Researcher: The target is a cytosine deaminase from Oxynema, possibly a single domain of it: MVFGSLYPFLAAIEPLPEAEILVVEGWLPDYALEAALAQFDRGNYRQLVTTGLPLARGSYLVEYRDFATLAAATLAAVGADRDRLVAVPGPAVMKDRTYASAVALREWSIATGTEVRAIDLISLGPHTRRSWLLFQLALSEIDVSVGAIAVEPMDYDPQRWWQSSAGVRSVISETIAYLYARFFQGTI

The starting design is a 64-residue minibinder: DREAFEELLDEAENEDFKDDDDFHDFLERFKDVLEDLYDKHGFDDEDAELFRAAYDFLKSLLGE

Predicted starting complex, target first:
Amino acid sequence: MVFGSLYPFLAAIEPLPEAEILVVEGWLPDYALEAALAQFDRGNYRQLVTTGLPLARGSYLVEYRDFATLAAATLAAVGADRDRLVAVPGPAVMKDRTYASAVALREWSIATGTEVRAIDLISLGPHTRRSWLLFQLALSEIDVSVGAIAVEPMDYDPQRWWQSSAGVRSVISETIAYLYARFFQGTI
Amino acid sequence: DREAFEELLDEAENEDFKDDDDFHDFLERFKDVLEDLYDKHGFDDEDAELFRAAYDFLKSLLGE
Repeated sequence: MVFGSLYPFLAAIEPLPEAEILVVEGWLPDYALEAALAQFDRGNYRQLVTTGLPLARGSYLVEYRDFATLAAATLAAVGADRDRLVAVPGPAVMKDRTYASAVALREWSIATGTEVRAIDLISLGPHTRRSWLLFQLALSEIDVSVGAIAVEPMDYDPQRWWQSSAGVRSVISETIAYLYARFFQGTI
Repeated sequence: DREAFEELLDEAENEDFKDDDDFHDFLERFKDVLEDLYDKHGFDDEDAELFRAAYDFLKSLLGE
């Protein structure tokens, strides 16, 4: 039972009632993108935004060369309103990929003159706390508040994550990554 | 320190642990890094809660 507190902390669910844009990380699997569309349809968001970096493999062989545009195409294929979809791709980077996506979103907001005060971020399970932190860091420079909505992963039972190697590896690695982001990516 | 933490993160993301001893050694090093991090920094309530949960989990896996 003590072990169970790691997952709920990492897999944060704290949406903001005033959020105007729903942001979903484009690397998420299709089932999580479908969950993002369901959240978009339930909420009062004016736009659904996908983020993501260039594909590391095969990008020159496919029509959608980054996860942001690929995720937007996936959402459109499953019924999302194309007029309310925006893909915000980020640059190729070797490290800090989540932060690079958050910065790309910030720069998109500045460049388009979008005057948003709050967004909700959809991410996958234990990755959510780290993504939430990094998006808050990047968007704080333009005074945008960030909520978080973790989608449950399908490759292990979240309520008993300590009983599978997939769950243990996921929770342990995301704990390490969150602490690194908390204490080393935001220092200075 | 940052370098030790970066090594742990790389191992967590990329390492196929070959056996239980290899994974056990990784967990011991992670526990040591957590102790050093706690000693070097003041944690707010949320960070302290995460540290305690992670530390207790690691102790459980290590049989402590």

What is the site like?

Modeller: It is mostly helical and hydrophobic. A target stretch from Trp161 to Phe184 presents Val168, Ile172, Ile176, Leu179 and several aromatic rings, with positive charges at Arg169 and Arg182. Phe3, Leu6, Phe9, Trp27 and Arg130 also belong to the site. Every structure and binding effect here is computed, not measured.

Researcher: What does Leu9 to Ala do in the binder's first helix?

Modeller: Predicted affinity is about the same. Neither version has a reliable placement on the target, so there are no contacts to compare, and the starting design stays.

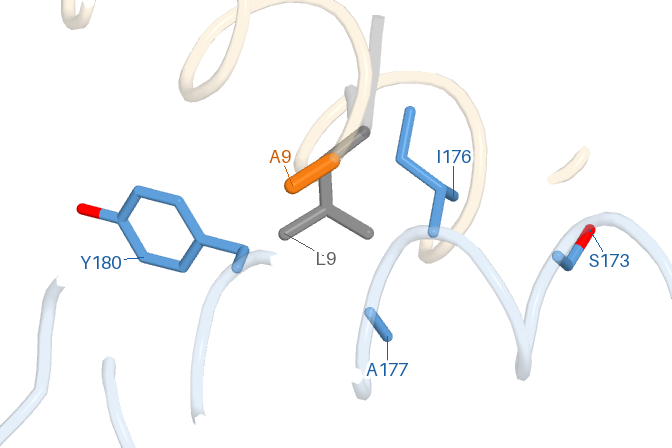
Binder Leu9 to Ala near target Ile176, Ala177 and Tyr180, with the old side chain gray, the new one orange and target residues blue. In every panel, a dashed line is a polar contact in that particular model; the discussion ignores those that don't recur across predictions.

Researcher: And Phe30 to His, in the second helix?

Modeller: That is expected to hurt. Histidine is smaller and more polar, but with both placements uncertain, no particular contact can be blamed.

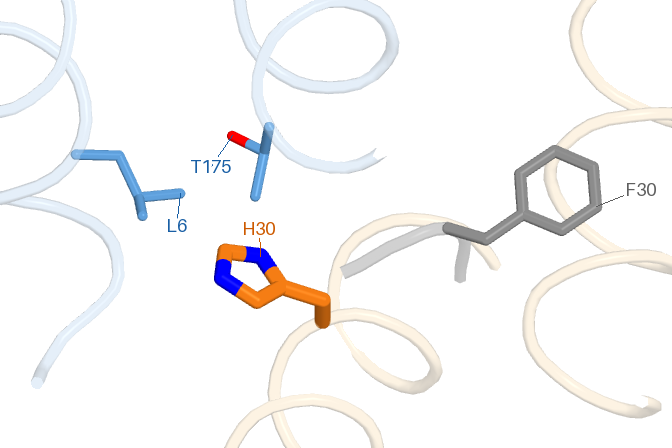
Phe30 to His near target Leu6 and Thr175, with the old binder laid onto the new pose.

Researcher: What about Arg2 to Lys with Leu61 to Ala?

Modeller: The modelled interface improves greatly, making this the best design so far. The binder now has a credible placement, with Lys2 lying against target Tyr180 and Phe184. Ala61, in the third helix, makes no consistent contact. Either change could be responsible, and both carry forward.

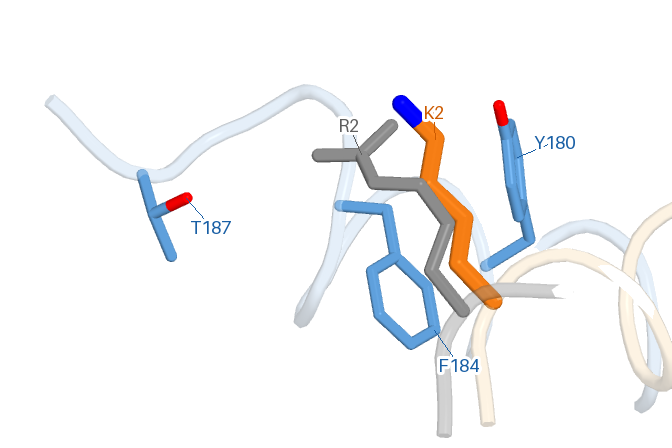
Arg2 to Lys beside target Tyr180, Phe184 and Thr187.

Researcher: On that design, Phe26 to Trp in the second helix?

Modeller: It is inferior by the score. Phe26 rests on target Ile176, whereas the tryptophan meets Ile172, and binder Leu9 also loses Ile176. The bigger ring may disturb the packing around it in this arrangement.

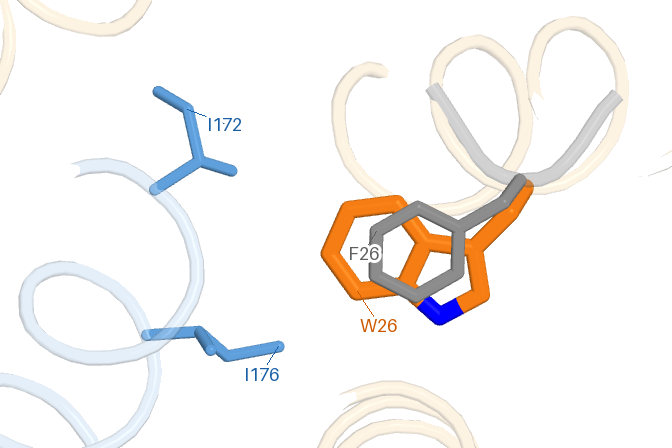
Phe26 to Trp beside target Ile172 and Ile176.

Researcher: Leu9 to Phe, together with Phe23 to Asp?

Modeller: Predicted affinity decreases sharply, and the placement becomes uncertain. Leu9 sits against target Ile176, Ala177 and Tyr180, while Phe23, in the second helix, grazes Val168. Crowding at the former or a charge at the latter could explain it.

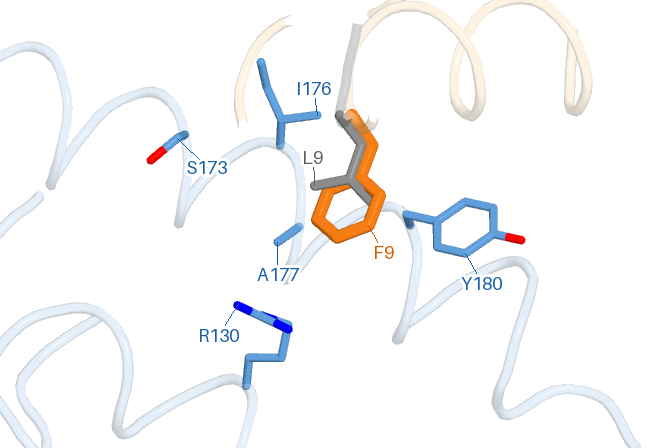
Leu9 to Phe near target Ser173, Ile176, Ala177 and Tyr180.

Researcher: How about Leu9 to Ala with Phe57 to Tyr?

Modeller: The modelled interface deteriorates. Alanine keeps only a faint touch on target Ile176. In the third helix, Phe57 nestles among target Phe3, Trp161, Val168 and Ile172, and tyrosine loses Val168. Binder Asp47 also loses its hydrogen bond to Tyr178, and binder Leu50 leaves Thr175. Both changes plausibly loosen the packing.

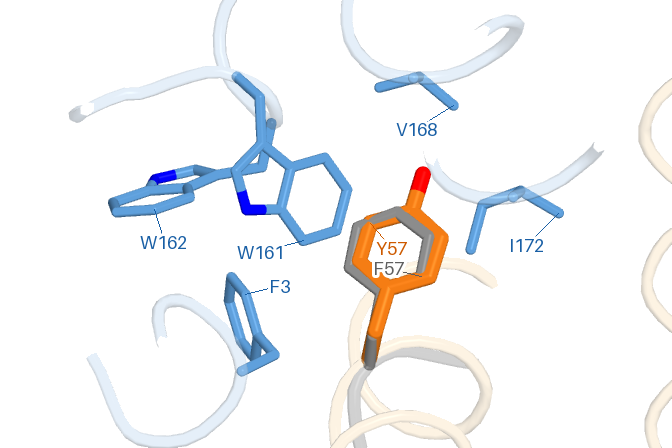
Phe57 to Tyr among target Phe3, Trp161, Trp162, Val168 and Ile172.

Researcher: What does Phe23 to Arg do alone?

Modeller: It is expected to hurt badly, leaving no dependable placement. The ring only brushes target Val168, so that contact hardly explains the loss. Phe23 may support the binder's own fold, or a charge may be unwelcome here.

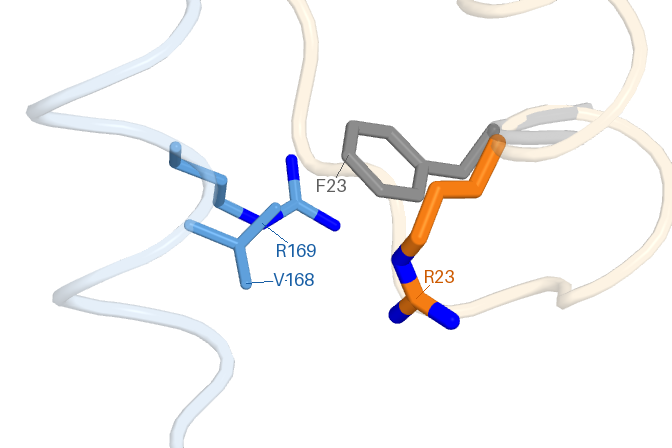
Phe23 to Arg near target Val168 and Arg169, with the mutant laid onto the earlier design's pose.

Researcher: Glu13 to Ile, in the loop after the first helix?

Modeller: Predicted affinity decreases. Neither side chain holds a lasting contact with the target, so the contacts leave this unexplained.

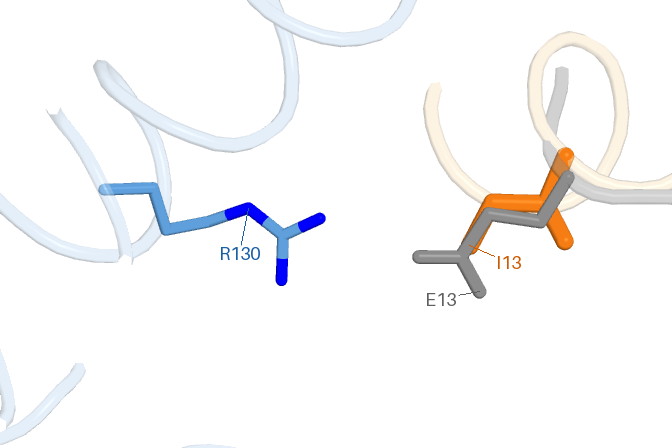
Glu13 to Ile near target Arg130.

Researcher: And Leu9 to Tyr with Asp47 to Arg?

Modeller: This mutant is far inferior by the score and has no settled position. Asp47, in the third helix, hydrogen-bonds to target Tyr178 and forms a salt bridge with Arg182. Arginine there could repel that partner, while tyrosine could crowd Leu9's spot by Ile176. Their effects cannot be separated.

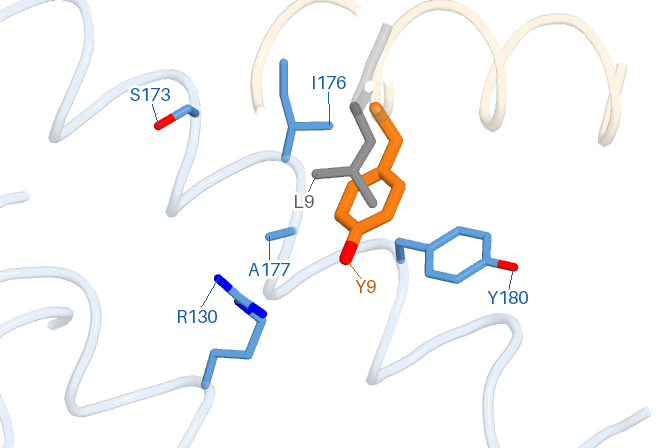
Leu9 to Tyr near target Arg130, Ile176, Ala177 and Tyr180.

Researcher: Phe30 to Trp plus Leu34 to Tyr?

Modeller: The modelled interface deteriorates severely, and the docking becomes unreliable. Phe30 covers target Ile172 and Ile176, and Leu34, a turn along the helix, just reaches Leu179. The pair may add too much bulk to this face.

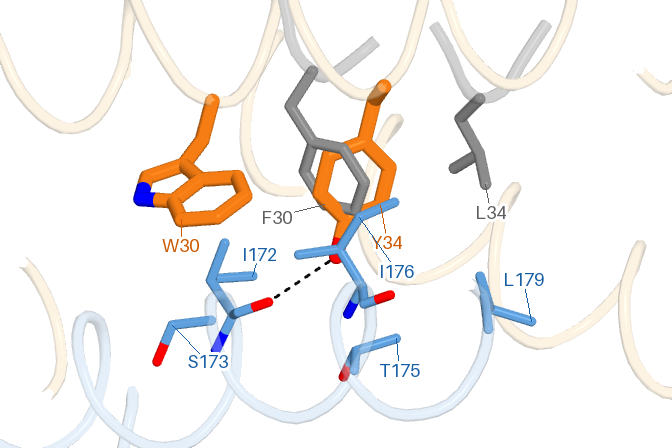
Phe30 to Trp and Leu34 to Tyr beside target Ile172, Ile176 and Leu179.

Researcher: What happens with Lys2 to Asn and Leu37 to Val?

Modeller: Predicted affinity decreases steeply, and the placement is again doubtful. Lys2 reaches target Tyr180 and Phe184, and Leu37, in the second helix, leans on Phe183. Both replacements are shorter and may fall short of those rings.

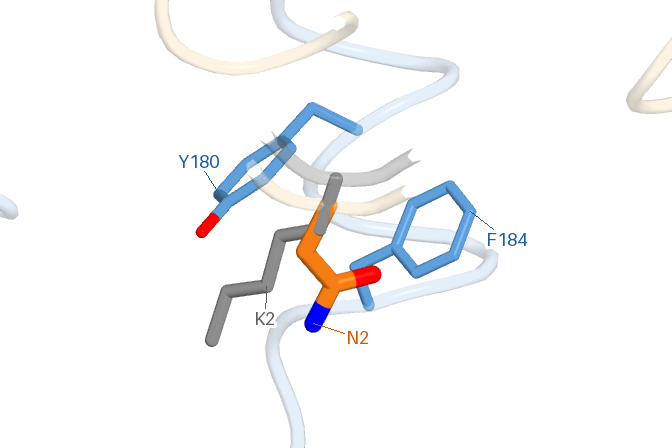
Lys2 to Asn beside target Tyr180 and Phe184.

Researcher: Phe5 to Glu with Phe57 to Val?

Modeller: Together they are expected to hurt a great deal, and no clear docking remains. Phe5, in the first helix, lies against target Ile176, Leu179, Tyr180 and Phe184, poor company for a carboxylate. Valine probably also underfills the space Phe57 occupies by Trp161.

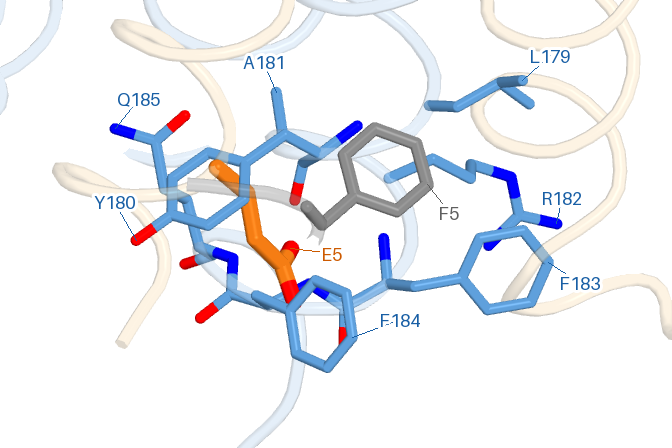
Phe5 to Glu near target Leu179, Tyr180 and Phe184, with the mutant laid onto the earlier design's pose.

Researcher: Phe30 to Tyr with Phe57 to Met?

Modeller: By the score that is much inferior, with no trustworthy placement. Both original rings touch target Ile172. A hydroxyl may fit poorly there, or methionine may not replace a flat ring. The best design so far still has only Lys2 and Ala61 as changes.

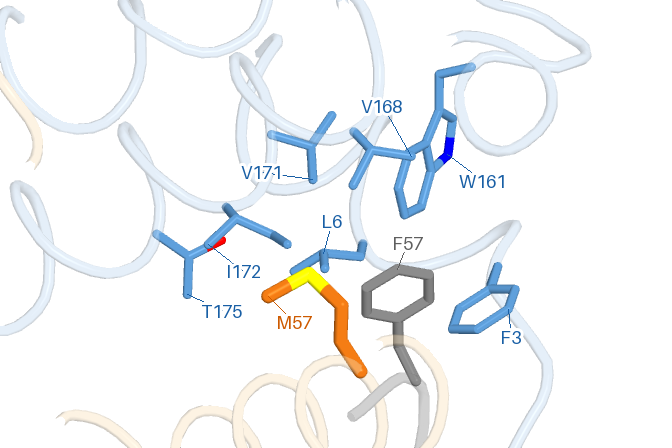
Phe57 to Met among target Phe3, Trp161, Val168 and Ile172.

Researcher: What about Phe30 to Arg on its own?

Modeller: Predicted affinity increases substantially, and this becomes the best design so far. Arginine still lies on target Ile172 and Ile176, but the binder shifts. Its Phe23 gains target Ser165, Phe26 gains Arg169 and Leu34 gains Ile176, while Lys2 loses Phe184 and Phe5 loses Leu179 and Phe184. Perhaps arginine's flexible hydrocarbon stem covers the isoleucines while its charge reaches water, allowing a fit that rigid rings do not.

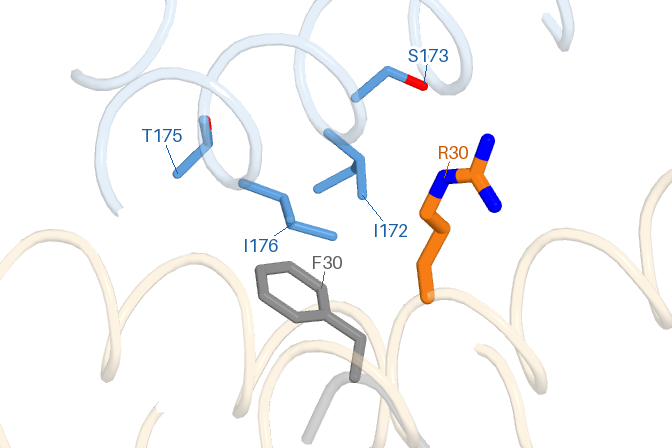
Phe30 to Arg beside target Ile172, Ser173, Thr175 and Ile176.

Researcher: With Arg30 in place, Phe57 to Tyr and its neighbour Leu58 to Met?

Modeller: The modelled interface deteriorates markedly. Tyrosine loses Phe57's contacts with target Trp161 and Trp162, and methionine meets Ile176 where leucine meets Ile172. As the binder moves, its Phe17 gains Ser173 and its Asp20 forms a salt bridge with Arg169. Its Phe23 trades Ser165 and Val168 for Arg169, which Phe26 loses. The new contacts apparently do not make up for the lost packing.

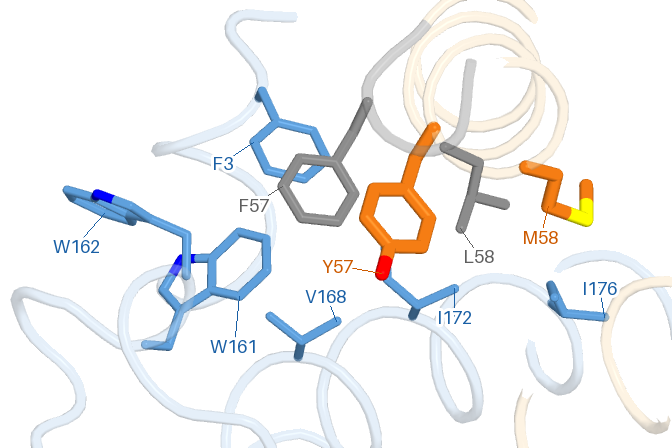
Phe57 to Tyr and Leu58 to Met near target Trp161, Trp162, Ile172 and Ile176.

Researcher: Leu8 to Ala with Leu58 to Val?

Modeller: Predicted affinity holds about level, and neither is kept. Position 8, in the first helix, has no regular target contact either way. Valine preserves the contact with target Ile172, and binder Ala54 gains Thr175, so a smaller hydrophobic residue seems tolerable at 58.

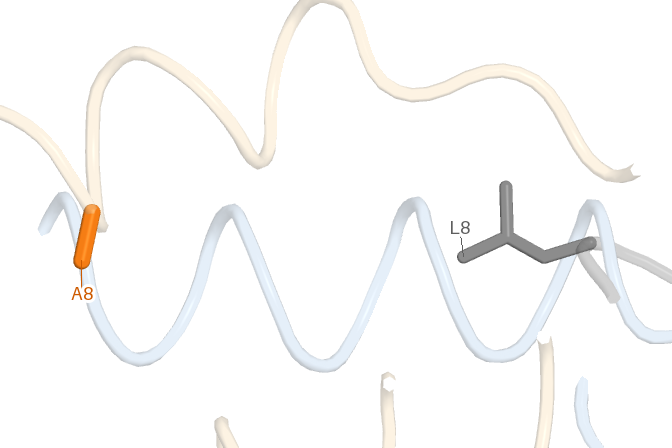
Leu8 to Ala, with the old binder laid onto the new pose and no target residue close enough to draw.

Researcher: And Glu7 to Val, also in the first helix?

Modeller: It is roughly equal by the score, so Glu7 stays. Neither residue engages the target consistently. Binder Lys2 regains target Phe184, without evident benefit.

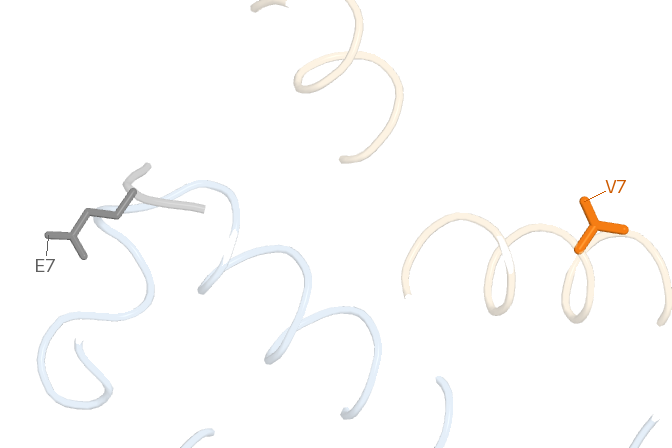
Glu7 to Val, with the old binder laid onto the new pose and no target residue within drawing range.

Researcher: What about Glu11 to Pro with Phe26 to Trp?

Modeller: The pair is expected to help, and both are kept. In the loop, Pro11 settles against target Trp27, where glutamate has no stable contact. Trp26 retains target Arg169 and adds Val168 and Ile172. The same tryptophan is unfavorable in the earlier design, so the shifted position with Arg30 may make room for it, or proline may supply the gain.

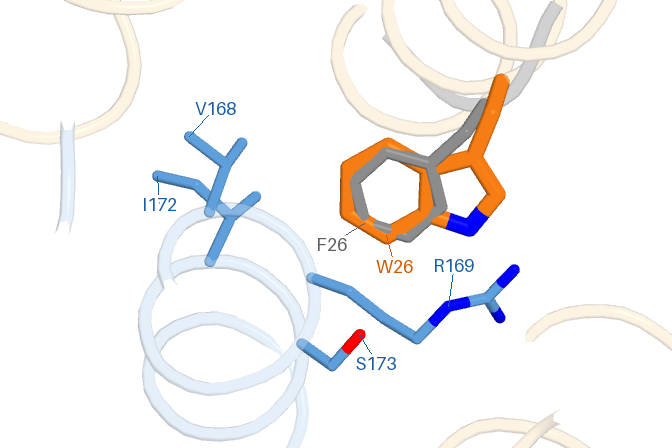
Phe26 to Trp beside target Val168, Arg169, Ile172 and Ser173.

Researcher: Which design is best overall?

Modeller: That last mutant, far superior to the start by the score, with a confidently predicted interface. It carries Arg2 to Lys, Glu11 to Pro, Phe26 to Trp, Phe30 to Arg and Leu61 to Ala: DKEAFEELLDPAENEDFKDDDDFHDWLERRKDVLEDLYDKHGFDDEDAELFRAAYDFLKSALGE

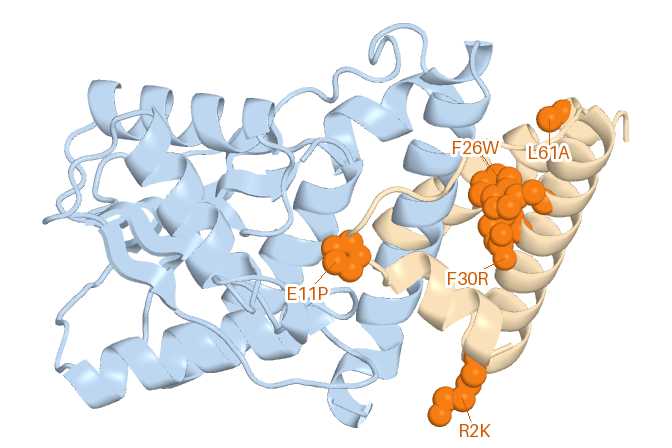
The whole final complex, with the target pale blue, the binder pale orange and side chains that differ from the start as orange spheres.

Researcher: So what does this target want from a binder?

Modeller: The predictions favor broad hydrophobic coverage of the target helix bearing Val168, Ile172 and Ile176. Binder Phe23, Trp26, Arg30, Leu34 and Leu58 supply it, with the long, flexible arginine preferred at 30. Binder Phe57 fits among target Phe3, Trp161 and Trp162. Toward the other end, binder Phe5, Leu37, His41, Phe43 and Leu50 cover the stretch from target Tyr178 to Phe184.

Around that core, they favor an acidic residue at binder position 47 facing target Arg182. The binder's Leu9 meets target Arg130 and Pro11 meets Trp27, while Phe17 and the backbone of Glu15 engage Arg169.

They argue against arginine at binder position 23, histidine at 30 and isoleucine at 13. Replacing Phe57 or Leu9, charging position 5, reversing the charge at 47 and shortening 2 or 37 also look risky, though that evidence comes from paired changes. Tryptophan at 26 is favored only in the design that also has Arg30 and Pro11.